We started from a nanobody modelled against a bacterial serine acetyltransferase, sitting with its three CDR loops on a mostly loop-built face of the enzyme. The effects described here come from predicted structures, and real binding may differ.

Target sequence: MFSYPGFFAIAVYRFAHELFKNKVPLIPRIWTEFAHSKTGIDIHPGAEIGEHFFIDHGTGIVIGETTVIGKNVKLYQGVTLGALSVTKDLANEKRHPTIEDHVVIYANATILGGKTVIGENSLIGGNVWITESVAPNSMVFHKGLVTVKNKIPGNEPINFVI

Starting nanobody: QVQLQESGGGLVQAGSSLRLACAATGSISSILRMGWYRQAPGKQRGMVAIITGDGFPNYADSVKGRFTISRDNAKNTVYLQMNSLKPEDTATYYCHALTVPNIGGRYKYDDYWGQGTQVTVSS

A model of the two together, with the target as the first chain:
Amino acid sequence: MFSYPGFFAIAVYRFAHELFKNKVPLIPRIWTEFAHSKTGIDIHPGAEIGEHFFIDHGTGIVIGETTVIGKNVKLYQGVTLGALSVTKDLANEKRHPTIEDHVVIYANATILGGKTVIGENSLIGGNVWITESVAPNSMVFHKGLVTVKNKIPGNEPINFVI
Amino acid sequence: QVQLQESGGGLVQAGSSLRLACAATGSISSILRMGWYRQAPGKQRGMVAIITGDGFPNYADSVKGRFTISRDNAKNTVYLQMNSLKPEDTATYYCHALTVPNIGGRYKYDDYWGQGTQVTVSS
Repeated sequence: MFSYPGFFAIAVYRFAHELFKNKVPLIPRIWTEFAHSKTGIDIHPGAEIGEHFFIDHGTGIVIGETTVIGKNVKLYQGVTLGALSVTKDLANEKRHPTIEDHVVIYANATILGGKTVIGENSLIGGNVWITESVAPNSMVFHKGLVTVKNKIPGNEPINFVI
Repeated sequence: QVQLQESGGGLVQAGSSLRLACAATGSISSILRMGWYRQAPGKQRGMVAIITGDGFPNYADSVKGRFTISRDNAKNTVYLQMNSLKPEDTATYYCHALTVPNIGGRYKYDDYWGQGTQVTVSS
């Protein structure tokens, strides 16, 4: 119950996925879009997700139709599992990534492509942009430079004015 | 379905080189990653080198600089060139393929393993 929006979105997905596998039209998408509207978590009913899937916070998660997720995977808010490009020629192909067992993906990471594999037991740090596969037992981090500039040119430093 | 055929194992002296090959047949279009794992007696099976369908190799730290993985897409074969072999490299080497076939309208990953080939490095 401590991740109620994640639990709800996953539960709806599990029911919708069963209907999707049986080729039921419309209803699976309607159900997952309802869960999306209530939670901010968008899991396409076509995604293949293993046991013990956990979502923490969850707002802004997008999991695309041909995504494959293994067992014991945890996602944080804002994670996108998406396609590199979507054309009519690719609409029926695997175009979303594969996430192997025991992967943890931290907030706002973006992982794209049907050939992209996140290897088992890997940790994907927040705010990364991944379009290439990651080996098993890896840690991926974004290392950015933050620049701070004085917005008020002509003013002396705040601790000393002449 | 994917079948993996390994070759190239054997007994060599320390400092020698050996080249393993793994040919893949069957539903090869579903293969996303191929590579080599090894298992010494009393140890867990561990990754040695892998190469993804998008062409990027990755190596275990213990073999970096000594081993090279490569792929011949025309033959659907992955090679492991093992240079400067050490007694610690003695193990059964297994070819591995990660596949994501479309079966009954579902994409689900599956693993295929070769039978293993023995590499023994004597001092």

Positions are counted sequentially along each chain, not by an antibody scheme. In CDR1, L32 rested on the target's V117 and R33 formed a salt bridge with its E100. CDR2 lay against the target's E132, S133 and A135, while CDR3 reached across its K21, E48, T66, V68 and K94. Each mutant was built on the best design so far, our working design.

We began with I to W at position 50, in CDR2, and the working design remained much the better predicted binder. I50 had packed on the target's A135, and the mutant found no reliable placement. The bulky indole may not have fitted there.

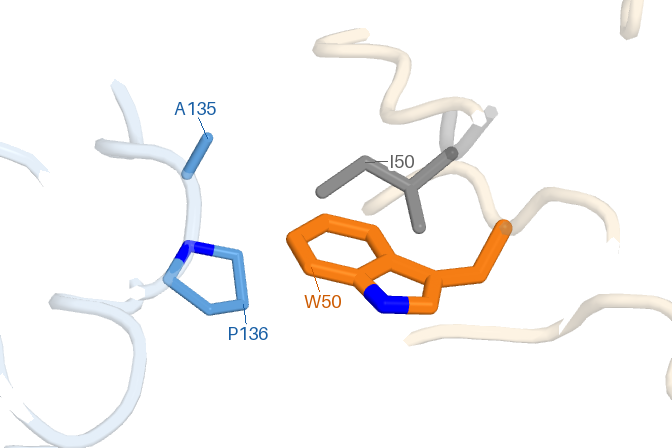
I to W at position 50 near the target's A135 and P136, with the old side chain gray, the new one orange and target residues blue. Only one of the repeated predictions is pictured each time, with dashes for its possible hydrogen bonds; only those that persist from model to model count as bonds in the text.

Next came N to Y at position 102 with R to Q at 106, both in CDR3. The computed outcome was a large loss of binding. N102 had made no steady contact, whereas R106 had paired with the target's E48 while lying close to the like-charged K21. Without a convincing model of the complex, neither mutation could be singled out.

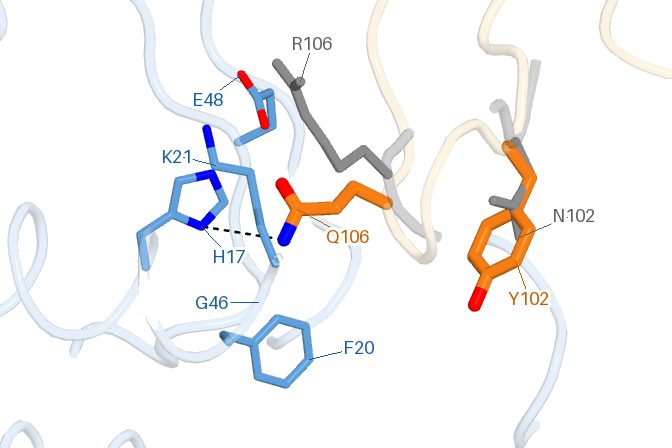
N to Y at 102 and R to Q at 106, with the target's F20, K21 and E48.

Combining N to Y at 102 with Y to V at 107 weakened predicted binding. Y102 hydrogen-bonded to the target's E65 and packed on T66 and N92 through K94. V107 touched the target's T66, V68 and K94, but lacked the old tyrosine's hydrogen bonds to the N92 and K94 backbone, which may have outweighed the new contacts.

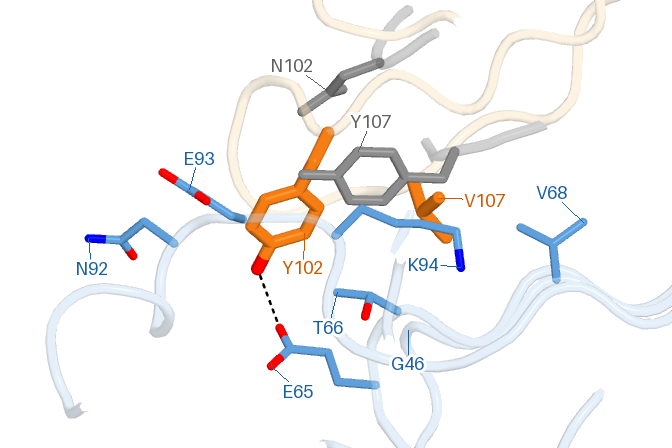
N to Y at 102 and Y to V at 107, with the target's E65, T66, V68 and K94.

The mutant with R to T at 106 and Y to N at 107 was a far weaker predicted hit than the working design. It had no dependable pose. These short polar side chains probably could not reproduce the arginine's salt bridge or the tyrosine's packing.

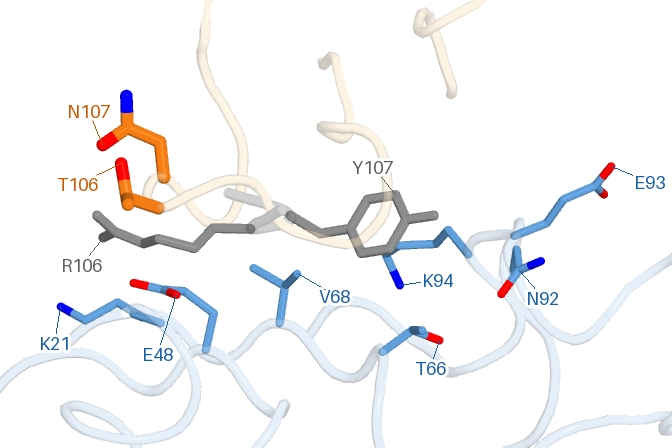
R to T at 106 and Y to N at 107, overlaid on the earlier pose near the target's K21, E48 and K94.

With V to I at position 100, in CDR3, and Y to S at 107, modelled recognition deteriorated sharply. Both original residues had leaned on the target's K94, and the mutant did not dock convincingly. Serine gave up far more than isoleucine added, but their effects were not separated.

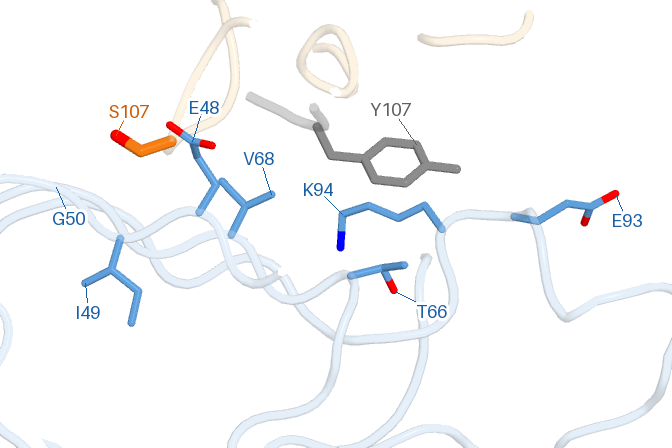
Y to S at 107, overlaid on the earlier pose near the target's T66, V68 and K94.

When Y to V at 107 was made alone, the working design stayed far ahead in predicted binding. No trustworthy pose emerged, suggesting that this arrangement depended on Y107. By comparison, Y102 had softened the same loss earlier, perhaps by covering the same stretch of the target.

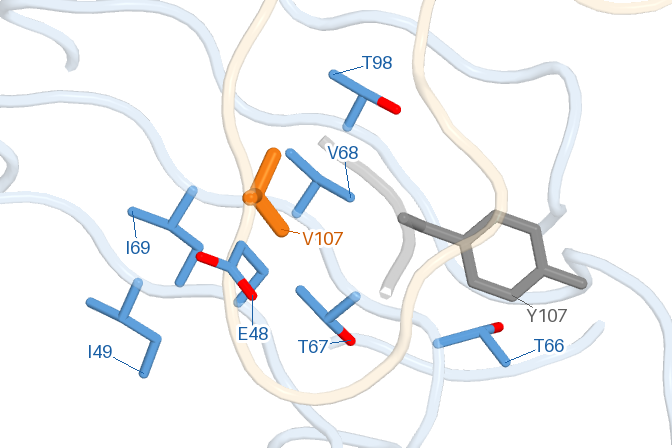
Y to V at 107, overlaid on the earlier pose near the target's T66 and V68.

The outcome of Y to T at 107 was a large predicted loss of binding, with no settled placement. Threonine offered a hydroxyl, but presumably lacked the reach to meet the target's N92 and K94 backbone.

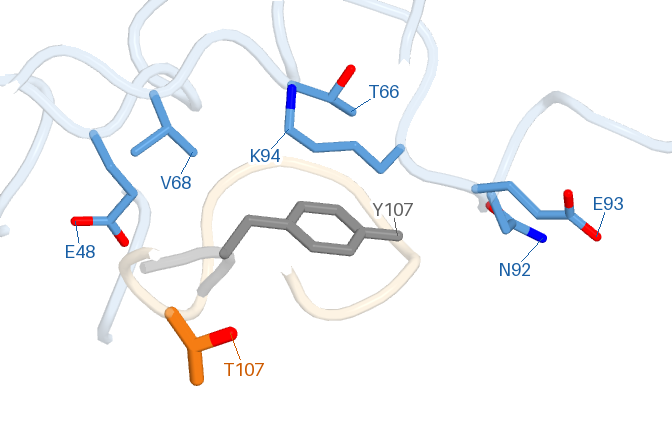
Y to T at 107, with the target's T66, N92 and K94.

R to Q at 106 together with Y to R at 109, in CDR3, greatly strengthened predicted binding, and this became the working design. Q106 gave up the salt bridge to the target's E48 but packed on F20 and K21 without a repelling charge. R109 traded the tyrosine's broad packing and hydrogen bonds for a salt bridge to the target's D101, and the binder's V100 gained contact with V68. Better charge matching was a plausible explanation, though the credit belonged to the pair.

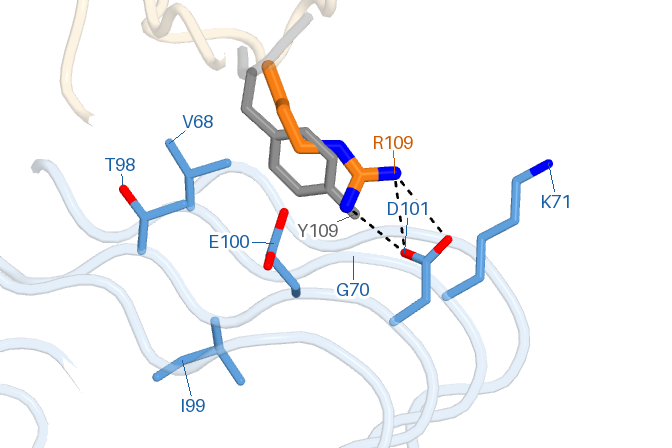
Y to R at 109, with the target's V68, T98, E100 and D101.

On this background, the mutant with Y to T at 107 was a much weaker predicted hit. Y107 had packed on the target's T66, E93 and K94 and hydrogen-bonded to the K94 backbone. Threonine again left the binder without a credible pose.

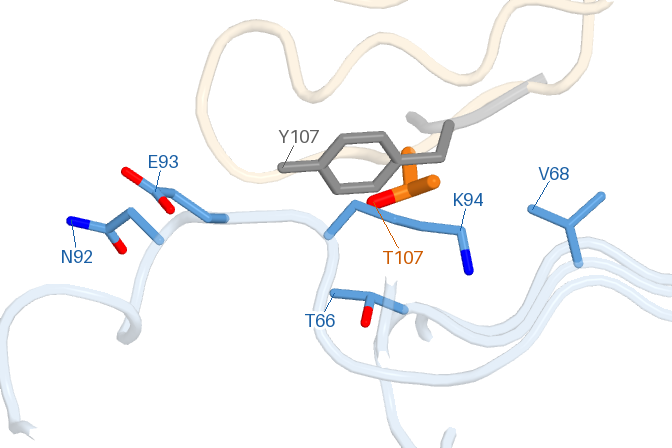
Y to T at 107, with the target's T66, E93 and K94.

We then had F to V at 56 and N to S at 58, both in CDR2, with Y to V at 107. Modelled recognition improved, and all three were carried forward. F56 had only grazed the target's E132, whereas V56 packed on S133. S58 merely brushed the target's A135, where N58 had packed, and V107 sat on T66 and V68.

The pose also shifted: the binder's N102 reached the target's E93, and R109 switched from D101 to E100. Valine at 107 may have suited this new seating, although no single mutation could be credited.

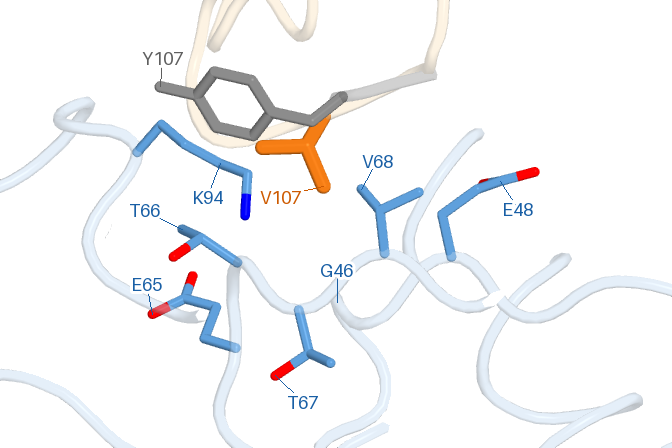
Y to V at 107, with the target's T66, V68 and K94.

With L to F at position 32, in CDR1, the working design remained much the better predicted binder. Leucine had packed on the target's V117, and the mutant could not be placed with confidence. The rigid ring may have fitted that spot poorly.

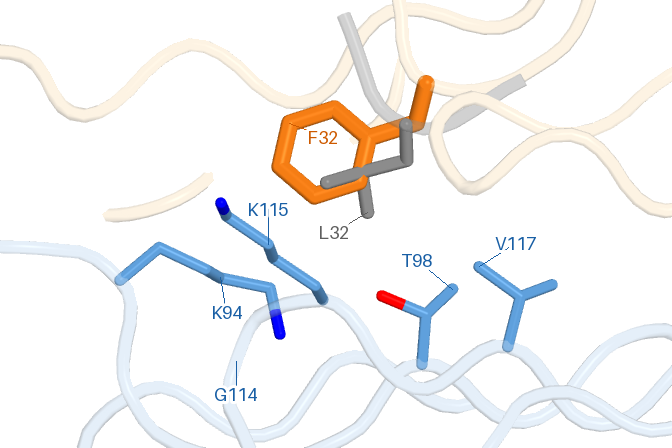
L to F at 32, with the target's K115 and V117.

For L to E at 32, I to V at 50 and N to D at 102, the computed outcome was a large loss of binding, with no reliable complex. The mutations put a charge by the target's hydrophobic V117, shortened the side chain now resting on P136, and placed an acid where N102 had hydrogen-bonded to the N92 and E93 backbone. Any of them could have contributed.

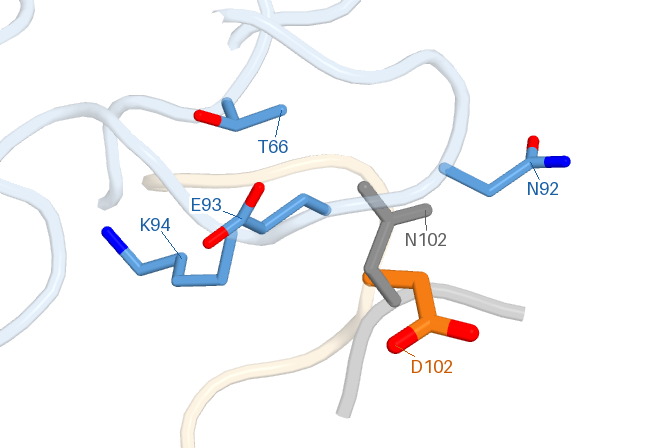
N to D at 102, overlaid on the earlier pose near the target's N92 and E93.

N to Y at 102, on its own, strengthened predicted binding and entered the working design. The asparagine's hydrogen bonds disappeared, but the ring packed across the target's T66, N92, E93 and K94. It probably covered surface that Y107 had once occupied.

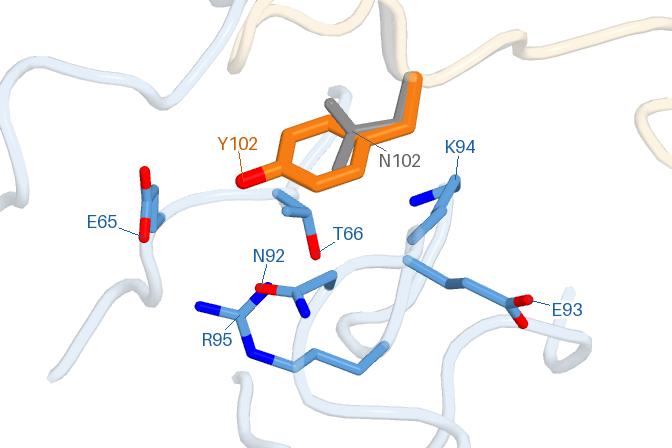
N to Y at 102, with the target's T66, N92, E93 and K94.

The mutant with R to F at 33, S to G at 58 and Y to H at 102 was a far weaker predicted hit, lacking any firm pose. It removed R33's bridge to the target's E100, the light touch of S58 and the tyrosine ring all at once, so the cause stayed uncertain.

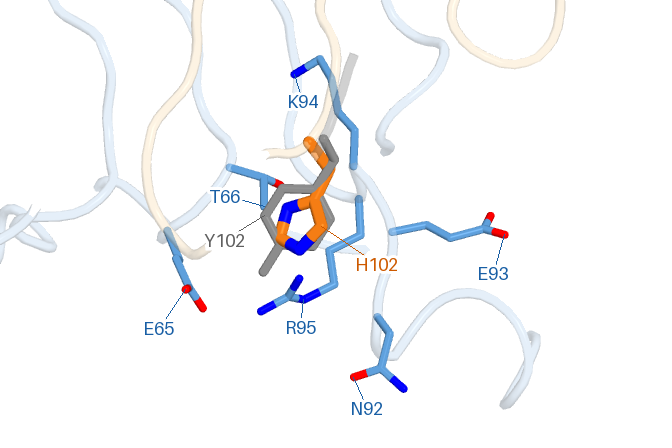
Y to H at 102, overlaid on the earlier pose near the target's T66, E93 and K94.

With Y to F at 102 and R to K at 109, modelled recognition deteriorated. F102 kept the tyrosine's packing partners, but K109 lost the salt bridge to the target's E100 and only skimmed V68. The binder's L98 and Q106 also slipped off V117 and F20, respectively. That pointed toward the lysine, without isolating it.

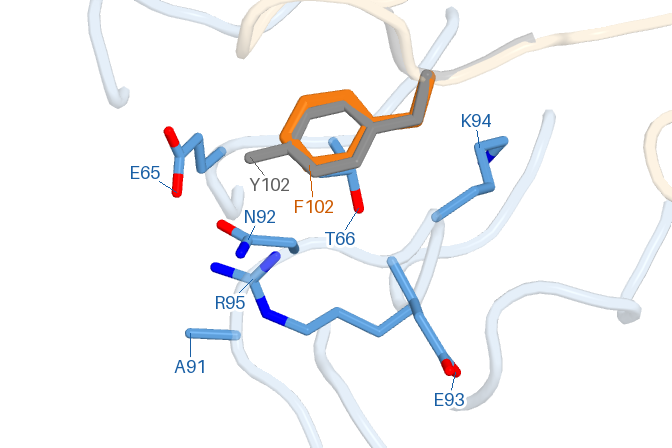
Y to F at 102, with the target's T66, N92, E93 and K94.

When L to P was made at position 98, in CDR3, the working design stayed far ahead in predicted binding. L98 had packed on the target's V117, and the mutant had no convincing placement. Proline may have both shortened that contact and distorted the base of the loop.

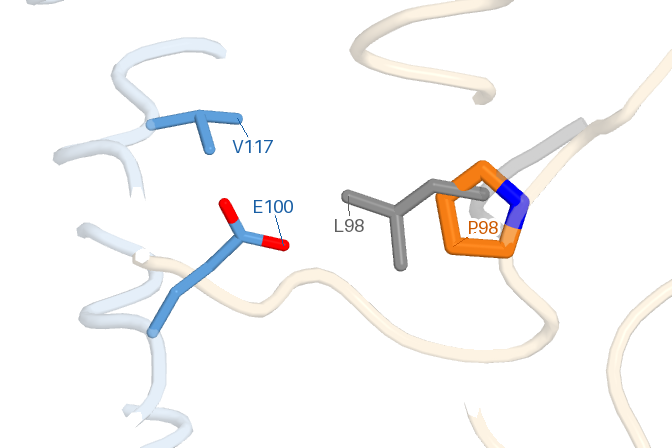
L to P at 98, overlaid on the earlier pose near the target's E100 and V117.

The best design overall carried V56, S58, Y102, Q106, V107 and R109. It was predicted to bind far better than the start, with a confidently modelled interface.

Final nanobody: QVQLQESGGGLVQAGSSLRLACAATGSISSILRMGWYRQAPGKQRGMVAIITGDGVPSYADSVKGRFTISRDNAKNTVYLQMNSLKPEDTATYYCHALTVPYIGGQVKRDDYWGQGTQVTVSS

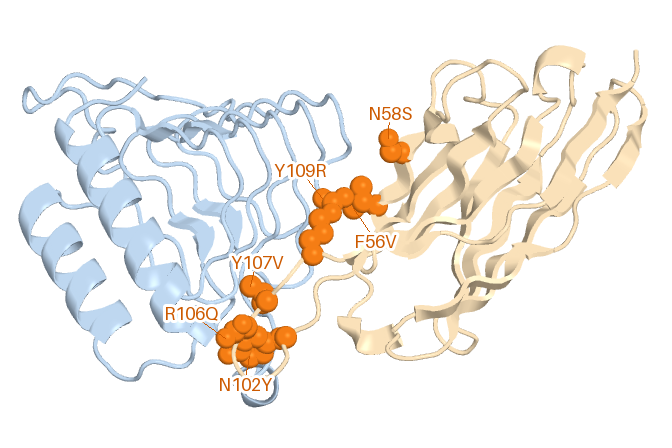
The whole final complex, with the target pale blue, the binder pale orange and side chains that differ from the start as orange spheres.

So what did this target want? The predictions favored leucines at binder positions 32 and 98 against the target's V117, and arginines at 33 and 109 facing its E100. They favored tyrosine at 102 over the target's T66 and N92 through K94, with V100 also on K94, and neutral glutamine at 106, in company with R109, hydrogen-bonding to the F20 and K21 backbone. In CDR2, I50 rested on the target's P136, while T52, D54 and V56 gathered around S133.

Position 107 depended on context: the original pose favored tyrosine, and valine came out ahead only alongside the CDR2 mutations and the shifted pose. The predictions argued against aromatic bulk at 32 or 50, proline at 98 and small polar residues at 107, and, less certainly, against giving up either arginine facing the target's E100.